The target was tetrahydromethanopterin S-methyltransferase subunit A from Nitrososphaeria.

Target sequence: MNIKYQLEQAAGVVCKVIYPVHVSSFSGKGTEVAICTLSSIDLLKKISSDAIMDKLLIVGRLFSENKGIDHLIQFCTMSSTMKYLILCGKDTNGHYPADALMNLMQFGLDEHNKIIGTKAPYPFIKCHPNLVNKFREQIKLIDLRECYNLDKIIESVNDLT

Starting minibinder sequence: NNMTTELFKIEDFIYILVPFEGGNVFIIRVDLEAEEASEESVMTTPYPDKESAQKEFDLIKNSGKVLEISDKDLEKALQLLLEYIKQVLQ

The predicted pose of the binder on its target:
Amino acid sequence: MNIKYQLEQAAGVVCKVIYPVHVSSFSGKGTEVAICTLSSIDLLKKISSDAIMDKLLIVGRLFSENKGIDHLIQFCTMSSTMKYLILCGKDTNGHYPADALMNLMQFGLDEHNKIIGTKAPYPFIKCHPNLVNKFREQIKLIDLRECYNLDKIIESVNDLT
Amino acid sequence: NNMTTELFKIEDFIYILVPFEGGNVFIIRVDLEAEEASEESVMTTPYPDKESAQKEFDLIKNSGKVLEISDKDLEKALQLLLEYIKQVLQ
Repeated sequence: MNIKYQLEQAAGVVCKVIYPVHVSSFSGKGTEVAICTLSSIDLLKKISSDAIMDKLLIVGRLFSENKGIDHLIQFCTMSSTMKYLILCGKDTNGHYPADALMNLMQFGLDEHNKIIGTKAPYPFIKCHPNLVNKFREQIKLIDLRECYNLDKIIESVNDLT
Repeated sequence: NNMTTELFKIEDFIYILVPFEGGNVFIIRVDLEAEEASEESVMTTPYPDKESAQKEFDLIKNSGKVLEISDKDLEKALQLLLEYIKQVLQ
């Protein structure tokens, strides 16, 4: 049995079983603004169904203070037009990736690639320091942690666009 | 739908372009370093049409060095996808 073929079949099954309830993110038509709802899946679903998606590059979630932030850095720096990331919803218990991300922007990394000042337990970043610096220069964080109000989030997006 | 599944490897990630129902297309990112399947290690993003999905897929592919995919890589990715399916269905 061709292992690549098995992988392709399994990928198709993943799409069938997760859609639409378990989707990790939704792409929009915008270019400058993204939203991260952290651990809040209900808020993700509400935003993904709103007309505001026409102004958003993407809305997604963030789960970890290490690999999650590494992926976020890679994703954001691949975009030549992305400028703003709104953090809303509830920070992930136990991992606190939003706390880590805010501290990365303010204080950076130490000599061991650890995010300085965060309460997150394992805030070690694997991205090359040059890429982290590009992320910190390119992206402005908008801190709406603990905000679940869709109208307030939409207002924030409109103020940036 | 005439679109076929495509995949490539950059660093420790396999990206898979997956045709789906209703004209939607998914991009799946599988983290080969992950010990277990999760929403993070099996990241999924649906796109409303093949043009938008293909554009993003090509951007990702051009953003880094495409590596050869070993049989061990494929086996690991398959393991994570199958585990993820099981989690979702339980």

All complexes were modelled, and all binding outcomes were predicted from them rather than measured.

The first design made the substitutions R29H and L81R in the starting binder, its parent. Arg29 had hydrogen-bonded to target His71, and Leu81 had rested on target Leu7, Ala10, Ala11 and Val14. The binder ended up with far worse predicted binding. No reliable complex emerged, possibly because a charge had entered a nonpolar contact.

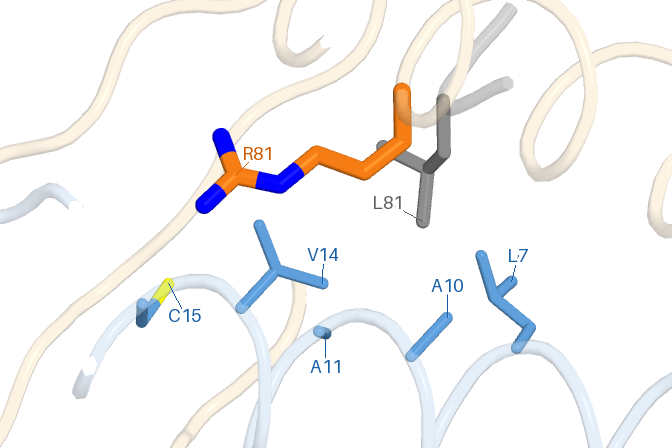
L81R is shown with target Leu7, Ala10, Ala11, Val14 and Cys15 (old side chain gray, new orange, target blue). These views use one predicted model apiece and draw its polar contacts as dashes; the discussion ignores those that don't recur across predictions.

F20W and E33K altered a ring lying against target Cys15, Lys16 and Tyr19 and a salt bridge to target Lys126. Modelled with the target, this variant was seemingly a weaker binder. Its placement was uncertain, and either the larger ring or the reversed charge could have been responsible.

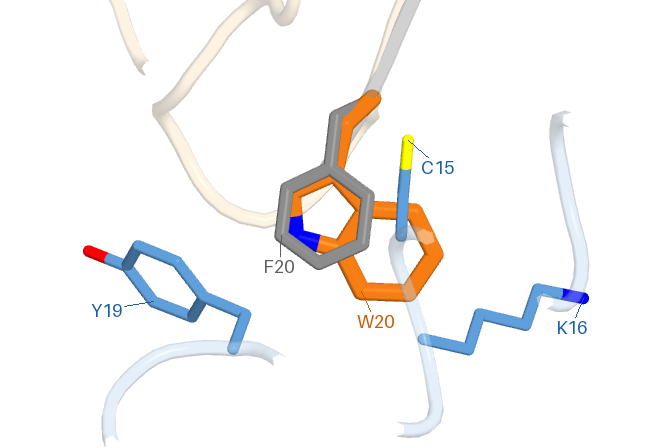
F20W is overlaid on the parent's pose beside target Cys15, Lys16 and Tyr19.

F26L was paired with I85L. Phe26 had touched target Cys15, Ile18 and Tyr19, and Ile85 target Val13 and Val14. The computed verdict was a loss of binding. The new contacts could not be assigned, but both replacements were nonpolar, suggesting that shape mattered at one site or both.

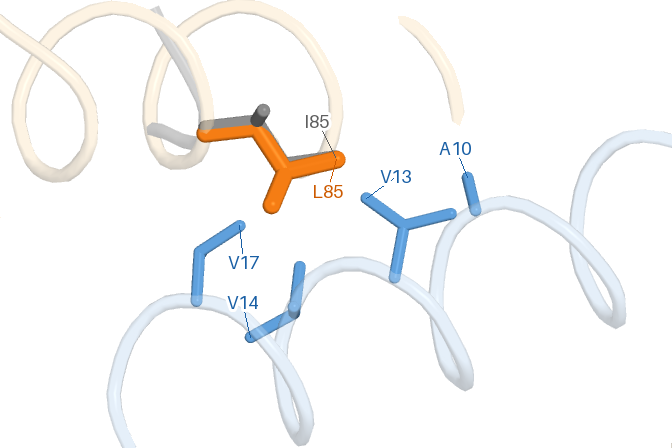
I85L is overlaid on the parent's pose beside target Ala10, Val13, Val14 and Val17.

F26G removed the same ring, while D71N changed a residue that grazed target Ile3. In the prediction, the pair appeared to compromise binding. No dependable pose resulted, though glycine would plausibly leave the nonpolar patch beneath the ring uncovered.

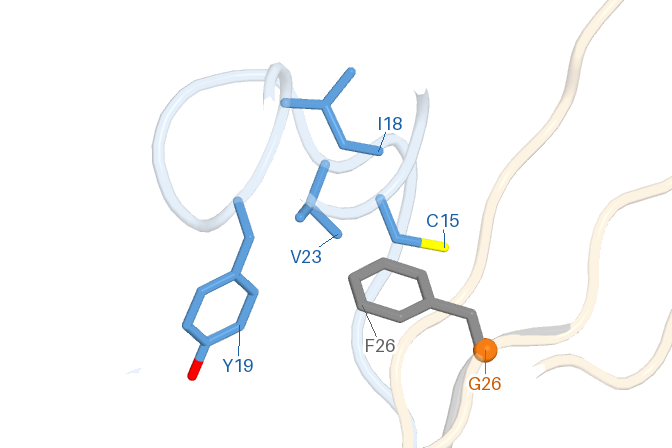
F26G is overlaid on the parent's pose beside target Cys15, Ile18, Tyr19 and Val23.

E39S and L74S followed. Glu39 had formed a salt bridge with target Arg61 and leaned on Phe63, while Leu74 had met target Ile3 and Lys4. The variant was expected to bind about as well as the parent, which was retained. Ser39 made no lasting contact, Ser74 still reached Ile3, and the bridge from binder Glu33 to target Lys126 disappeared. Neither salt bridge seemed essential.

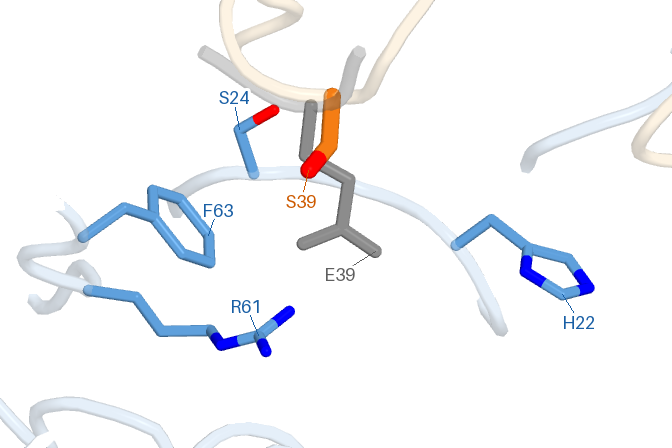
E39S is shown with target His22, Ser24, Arg61 and Phe63.

Another design combined I28Q and I85E. Both isoleucines had touched target Val14, with Ile28 also on target Ala11 and Ile85 on target Val13. With these in place, predicted binding was weaker than the parent's. The pose was unresolved, and polar groups probably suited this hydrophobic helix face poorly.

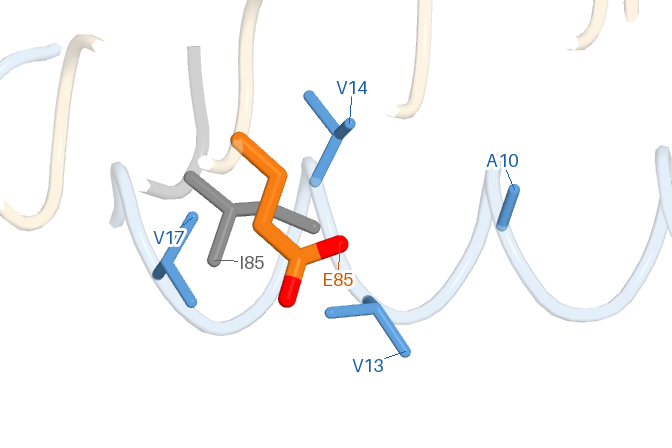
I85E is shown with target Ala10, Val13, Val14 and Val17.

E40I came with A77K. Glu40 had hydrogen-bonded to target Ser64 and the Gly68 backbone, and Ala77 had sat against target Leu7. The binder ended up far worse in predicted affinity. Without a trustworthy complex, lost hydrogen bonds and a crowded lysine were both plausible causes.

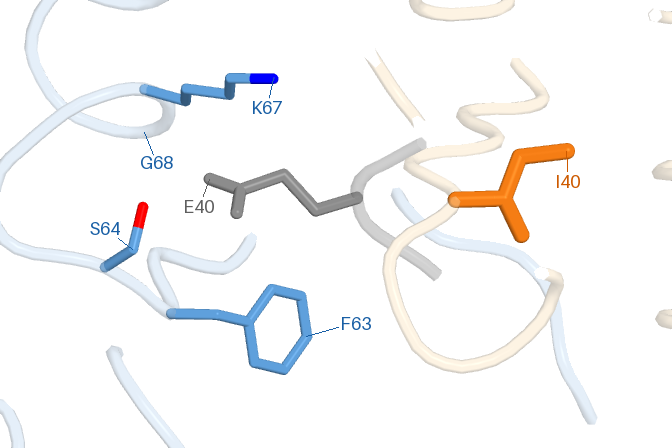
E40I is overlaid on the parent's pose beside target Phe63, Ser64, Lys67 and Gly68.

E11K and E56M replaced two glutamates, the first hydrogen-bonded to target Gln74 and the second just reaching target Phe75. The modelled variant was seemingly a stronger binder and became the parent. Lys11 only brushed Gln74, whereas Met56 settled against Phe75. A flexible nonpolar chain on an aromatic ring offered a likely explanation, although neither substitution was tested alone.

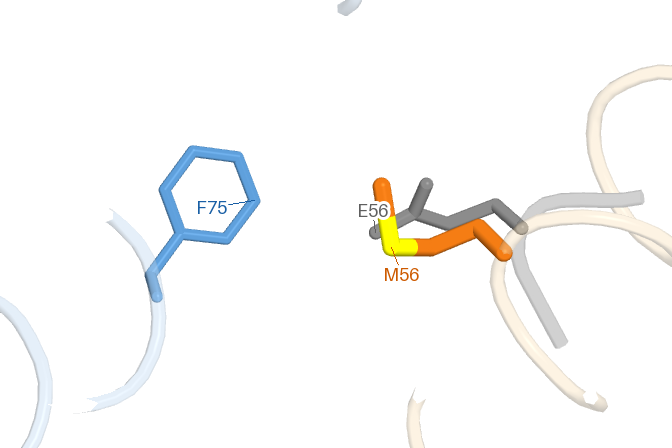
E56M is shown with target Phe75.

E40H and E75Y were made in this parent. Glu40 had engaged target Phe63, Ser64 and Gly68, and Glu75 had touched target Ile3. The prediction was a large loss of binding. No pose was convincing, but histidine may have been unable to reproduce the carboxylate's hydrogen bonds.

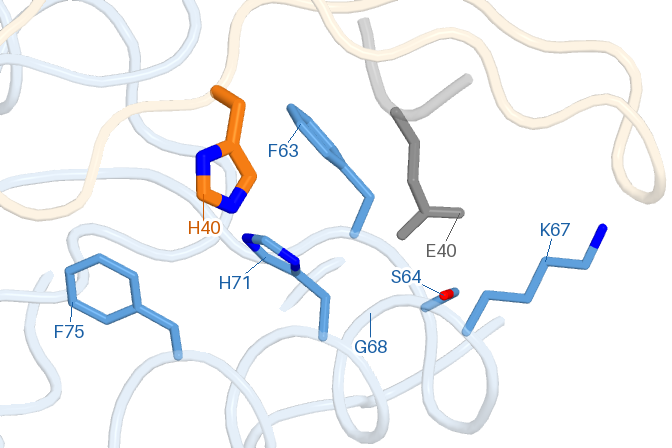
E40H is overlaid on the parent's pose near target Phe63, Ser64, Lys67 and Gly68.

N24R and M43Q changed an asparagine that skimmed target Tyr19 and a methionine lying on target His71. By computation, the pair appeared to boost binding, and both were carried forward. Arg24 lay along Tyr19 and hydrogen-bonded to it, while Gln43 left His71 and grazed target Ser24. Arginine's longer reach may have outweighed the lost methionine contact.

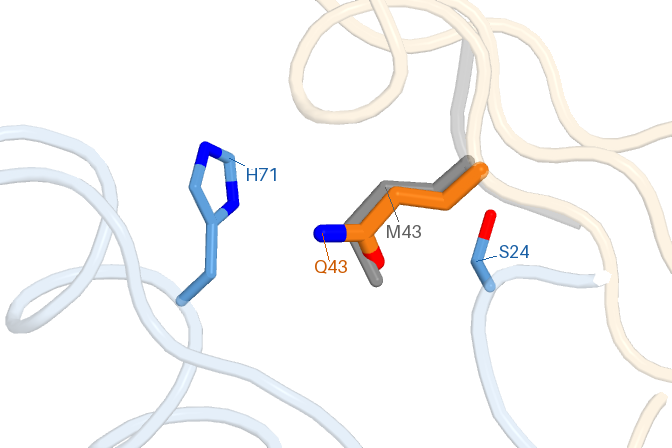
M43Q is shown with target Ser24 and His71.

L7V accompanied F26Y. Binder Leu7 had touched target Lys4, and binder Phe26 had covered target Cys15, Ile18, Tyr19 and Val23. The variant was expected to bind about as tightly as the parent and was not adopted. Val7 made only glancing contacts, while Tyr26 kept Cys15 and Ile18. Beside the leucine and glycine designs, this hinted that an aromatic ring was useful here.

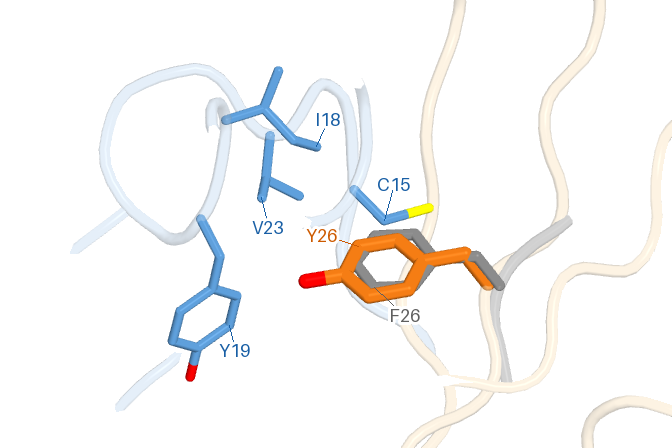
F26Y is shown with target Cys15, Ile18, Tyr19 and Val23.

L7I and E40R altered the leucine on target Lys4 and the glutamate bonded to target Ser64. With both in place, predicted binding was far weaker than the parent's. Ile7 scarcely reached the target, and Arg40 rested on target Phe63 without the Ser64 bond. The site probably preferred a hydrogen-bond acceptor, which arginine's side chain is not.

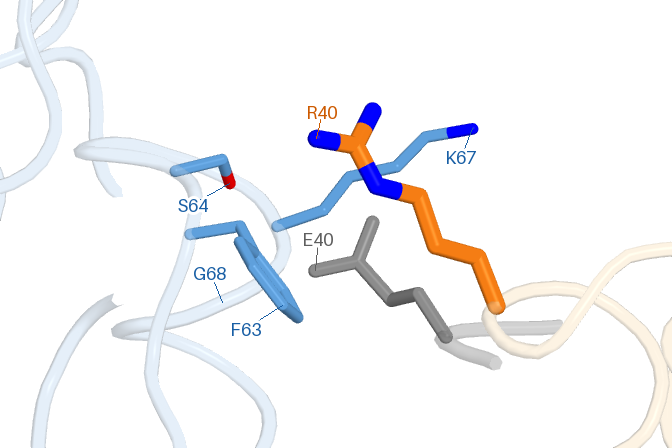
E40R is shown with target Phe63, Ser64, Lys67 and Gly68.

I28R was joined by E39F. Ile28 had contacted target Ala11, Val14 and Cys15, and Glu39 target Ser24, Arg61 and Phe63. The binder came out far worse in predicted binding and could not be placed reliably. Since losing Glu39 had been tolerated earlier, a buried arginine or the added phenyl bulk was the likelier cause.

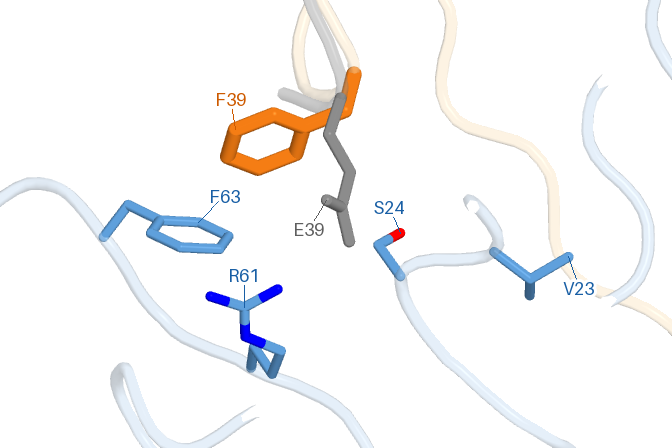
E39F is shown with target Val23, Ser24, Arg61 and Phe63.

R29N and L89M replaced the arginine bonded to target His71 and a leucine on target Val17. In the modelled complex, the variant seemed a weaker binder. Met89 preserved the Val17 contact, but Asn29 had no stable partner, suggesting that it was too short to reach His71.

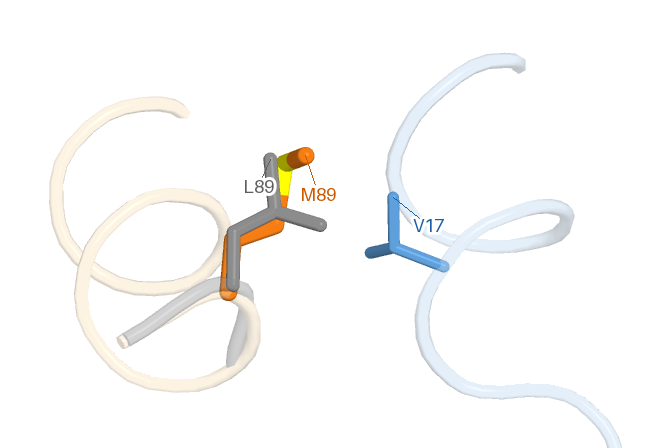
L89M is shown with target Val17.

N2D and T44V were tried together. Asn2 had made no persistent contact, whereas Thr44 had touched target Ile18, paired backbones with target Ser24 and Ser25, and bonded to Ser24 through its hydroxyl. The computed verdict was a large loss. Asp2 remained unengaged, and Val44 kept Ile18 but lost the hydroxyl bonds and the Ser25 pairing. Because valine nearly matches threonine in shape, the missing hydroxyl was the probable cause.

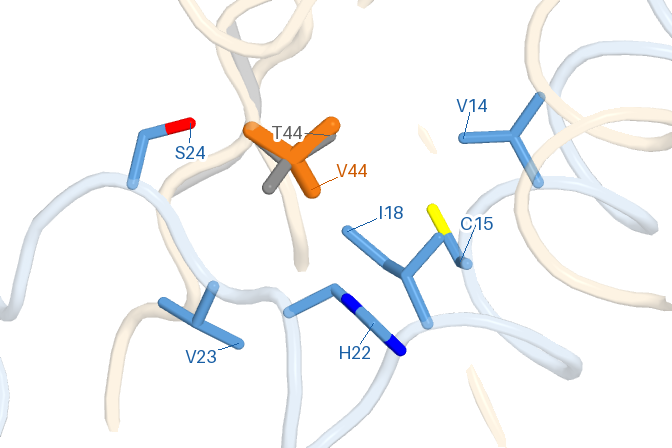
T44V is shown with target Val14, Cys15, Ile18, His22, Val23 and Ser24.

E40H recurred with I85W, at positions that had engaged target Ser64 and target Val13 and Val14, respectively. The pair appeared to compromise predicted binding severely. His40 touched target Phe63 without bonding to Ser64. Trp85 met target Val13 and Val17, while binder Ile28 lost Val14 and binder Leu89 lost Val17. Both the missing bond and crowding by the indole may have contributed.

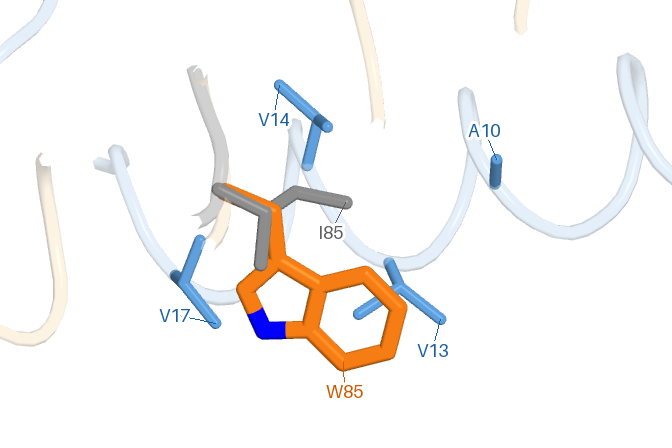
I85W is shown with target Ala10, Val13, Val14 and Val17.

P46L was combined with L78R. Pro46 had touched target Tyr19, Val23 and Phe26, with a backbone bond to target Ser27, and Leu78 had lain on target Ile3, Gln6 and Leu7. The variant was expected to bind far more tightly than the parent and replaced it. Leu46 kept Tyr19 and Phe26 and paired backbones with target Ser25 and Ser27, while Arg78 retained its predecessor's contacts. Proline lacks an amide hydrogen, so its replacement probably extended the strand pairing, though Arg78 may also have helped.

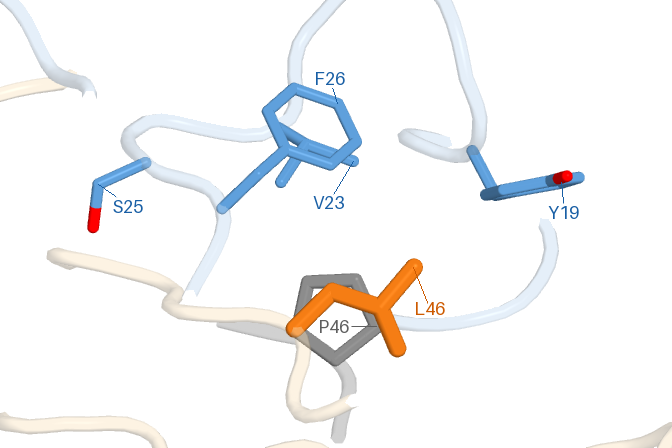
P46L is shown with target Tyr19, Val23, Ser25 and Phe26.

This design was the best overall, with far better predicted binding than the start. It carried E11K, N24R, M43Q, P46L, E56M and L78R, and in its model Gln43 hydrogen-bonded to target His71.

Final sequence: NNMTTELFKIKDFIYILVPFEGGRVFIIRVDLEAEEASEESVQTTLYPDKESAQKMFDLIKNSGKVLEISDKDLEKARQLLLEYIKQVLQ

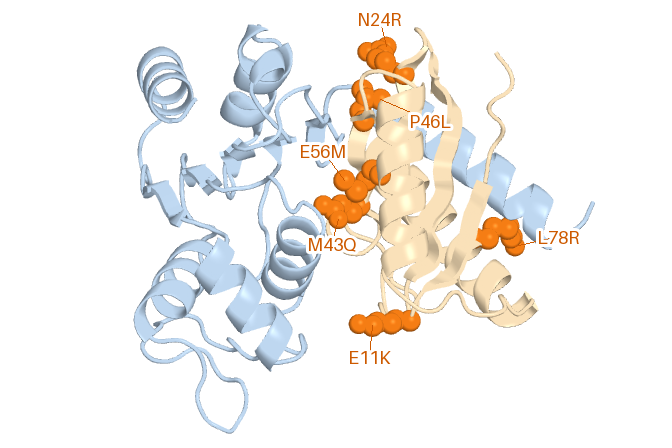
The final complex is shown with the target pale blue, the binder pale orange and the substituted side chains as orange spheres.

Although paired substitutions left individual roles inferred, the predictions favored a close nonpolar fit to the target helix from Leu7 to Ile18. The binder supplied it with aliphatic side chains at positions 28, 81 and 85 and an aromatic ring at 26. They also favored strand pairing along target Ser24 to Ser27, with threonine at binder position 44 and a nonpolar residue bearing a free backbone amide at 46.

The preferred polar anchors were binder Glu40 at target Ser64 and binder Arg29 at target His71. Binder Arg24 on target Tyr19 and binder Met56 on target Phe75 accompanied predicted gains, whereas the salt bridges from binder positions 33 and 39 seemed dispensable. The predictions argued against placing charge or excess bulk in the central hydrophobic contact, removing the Thr44 hydroxyl, or replacing Arg29 or Glu40.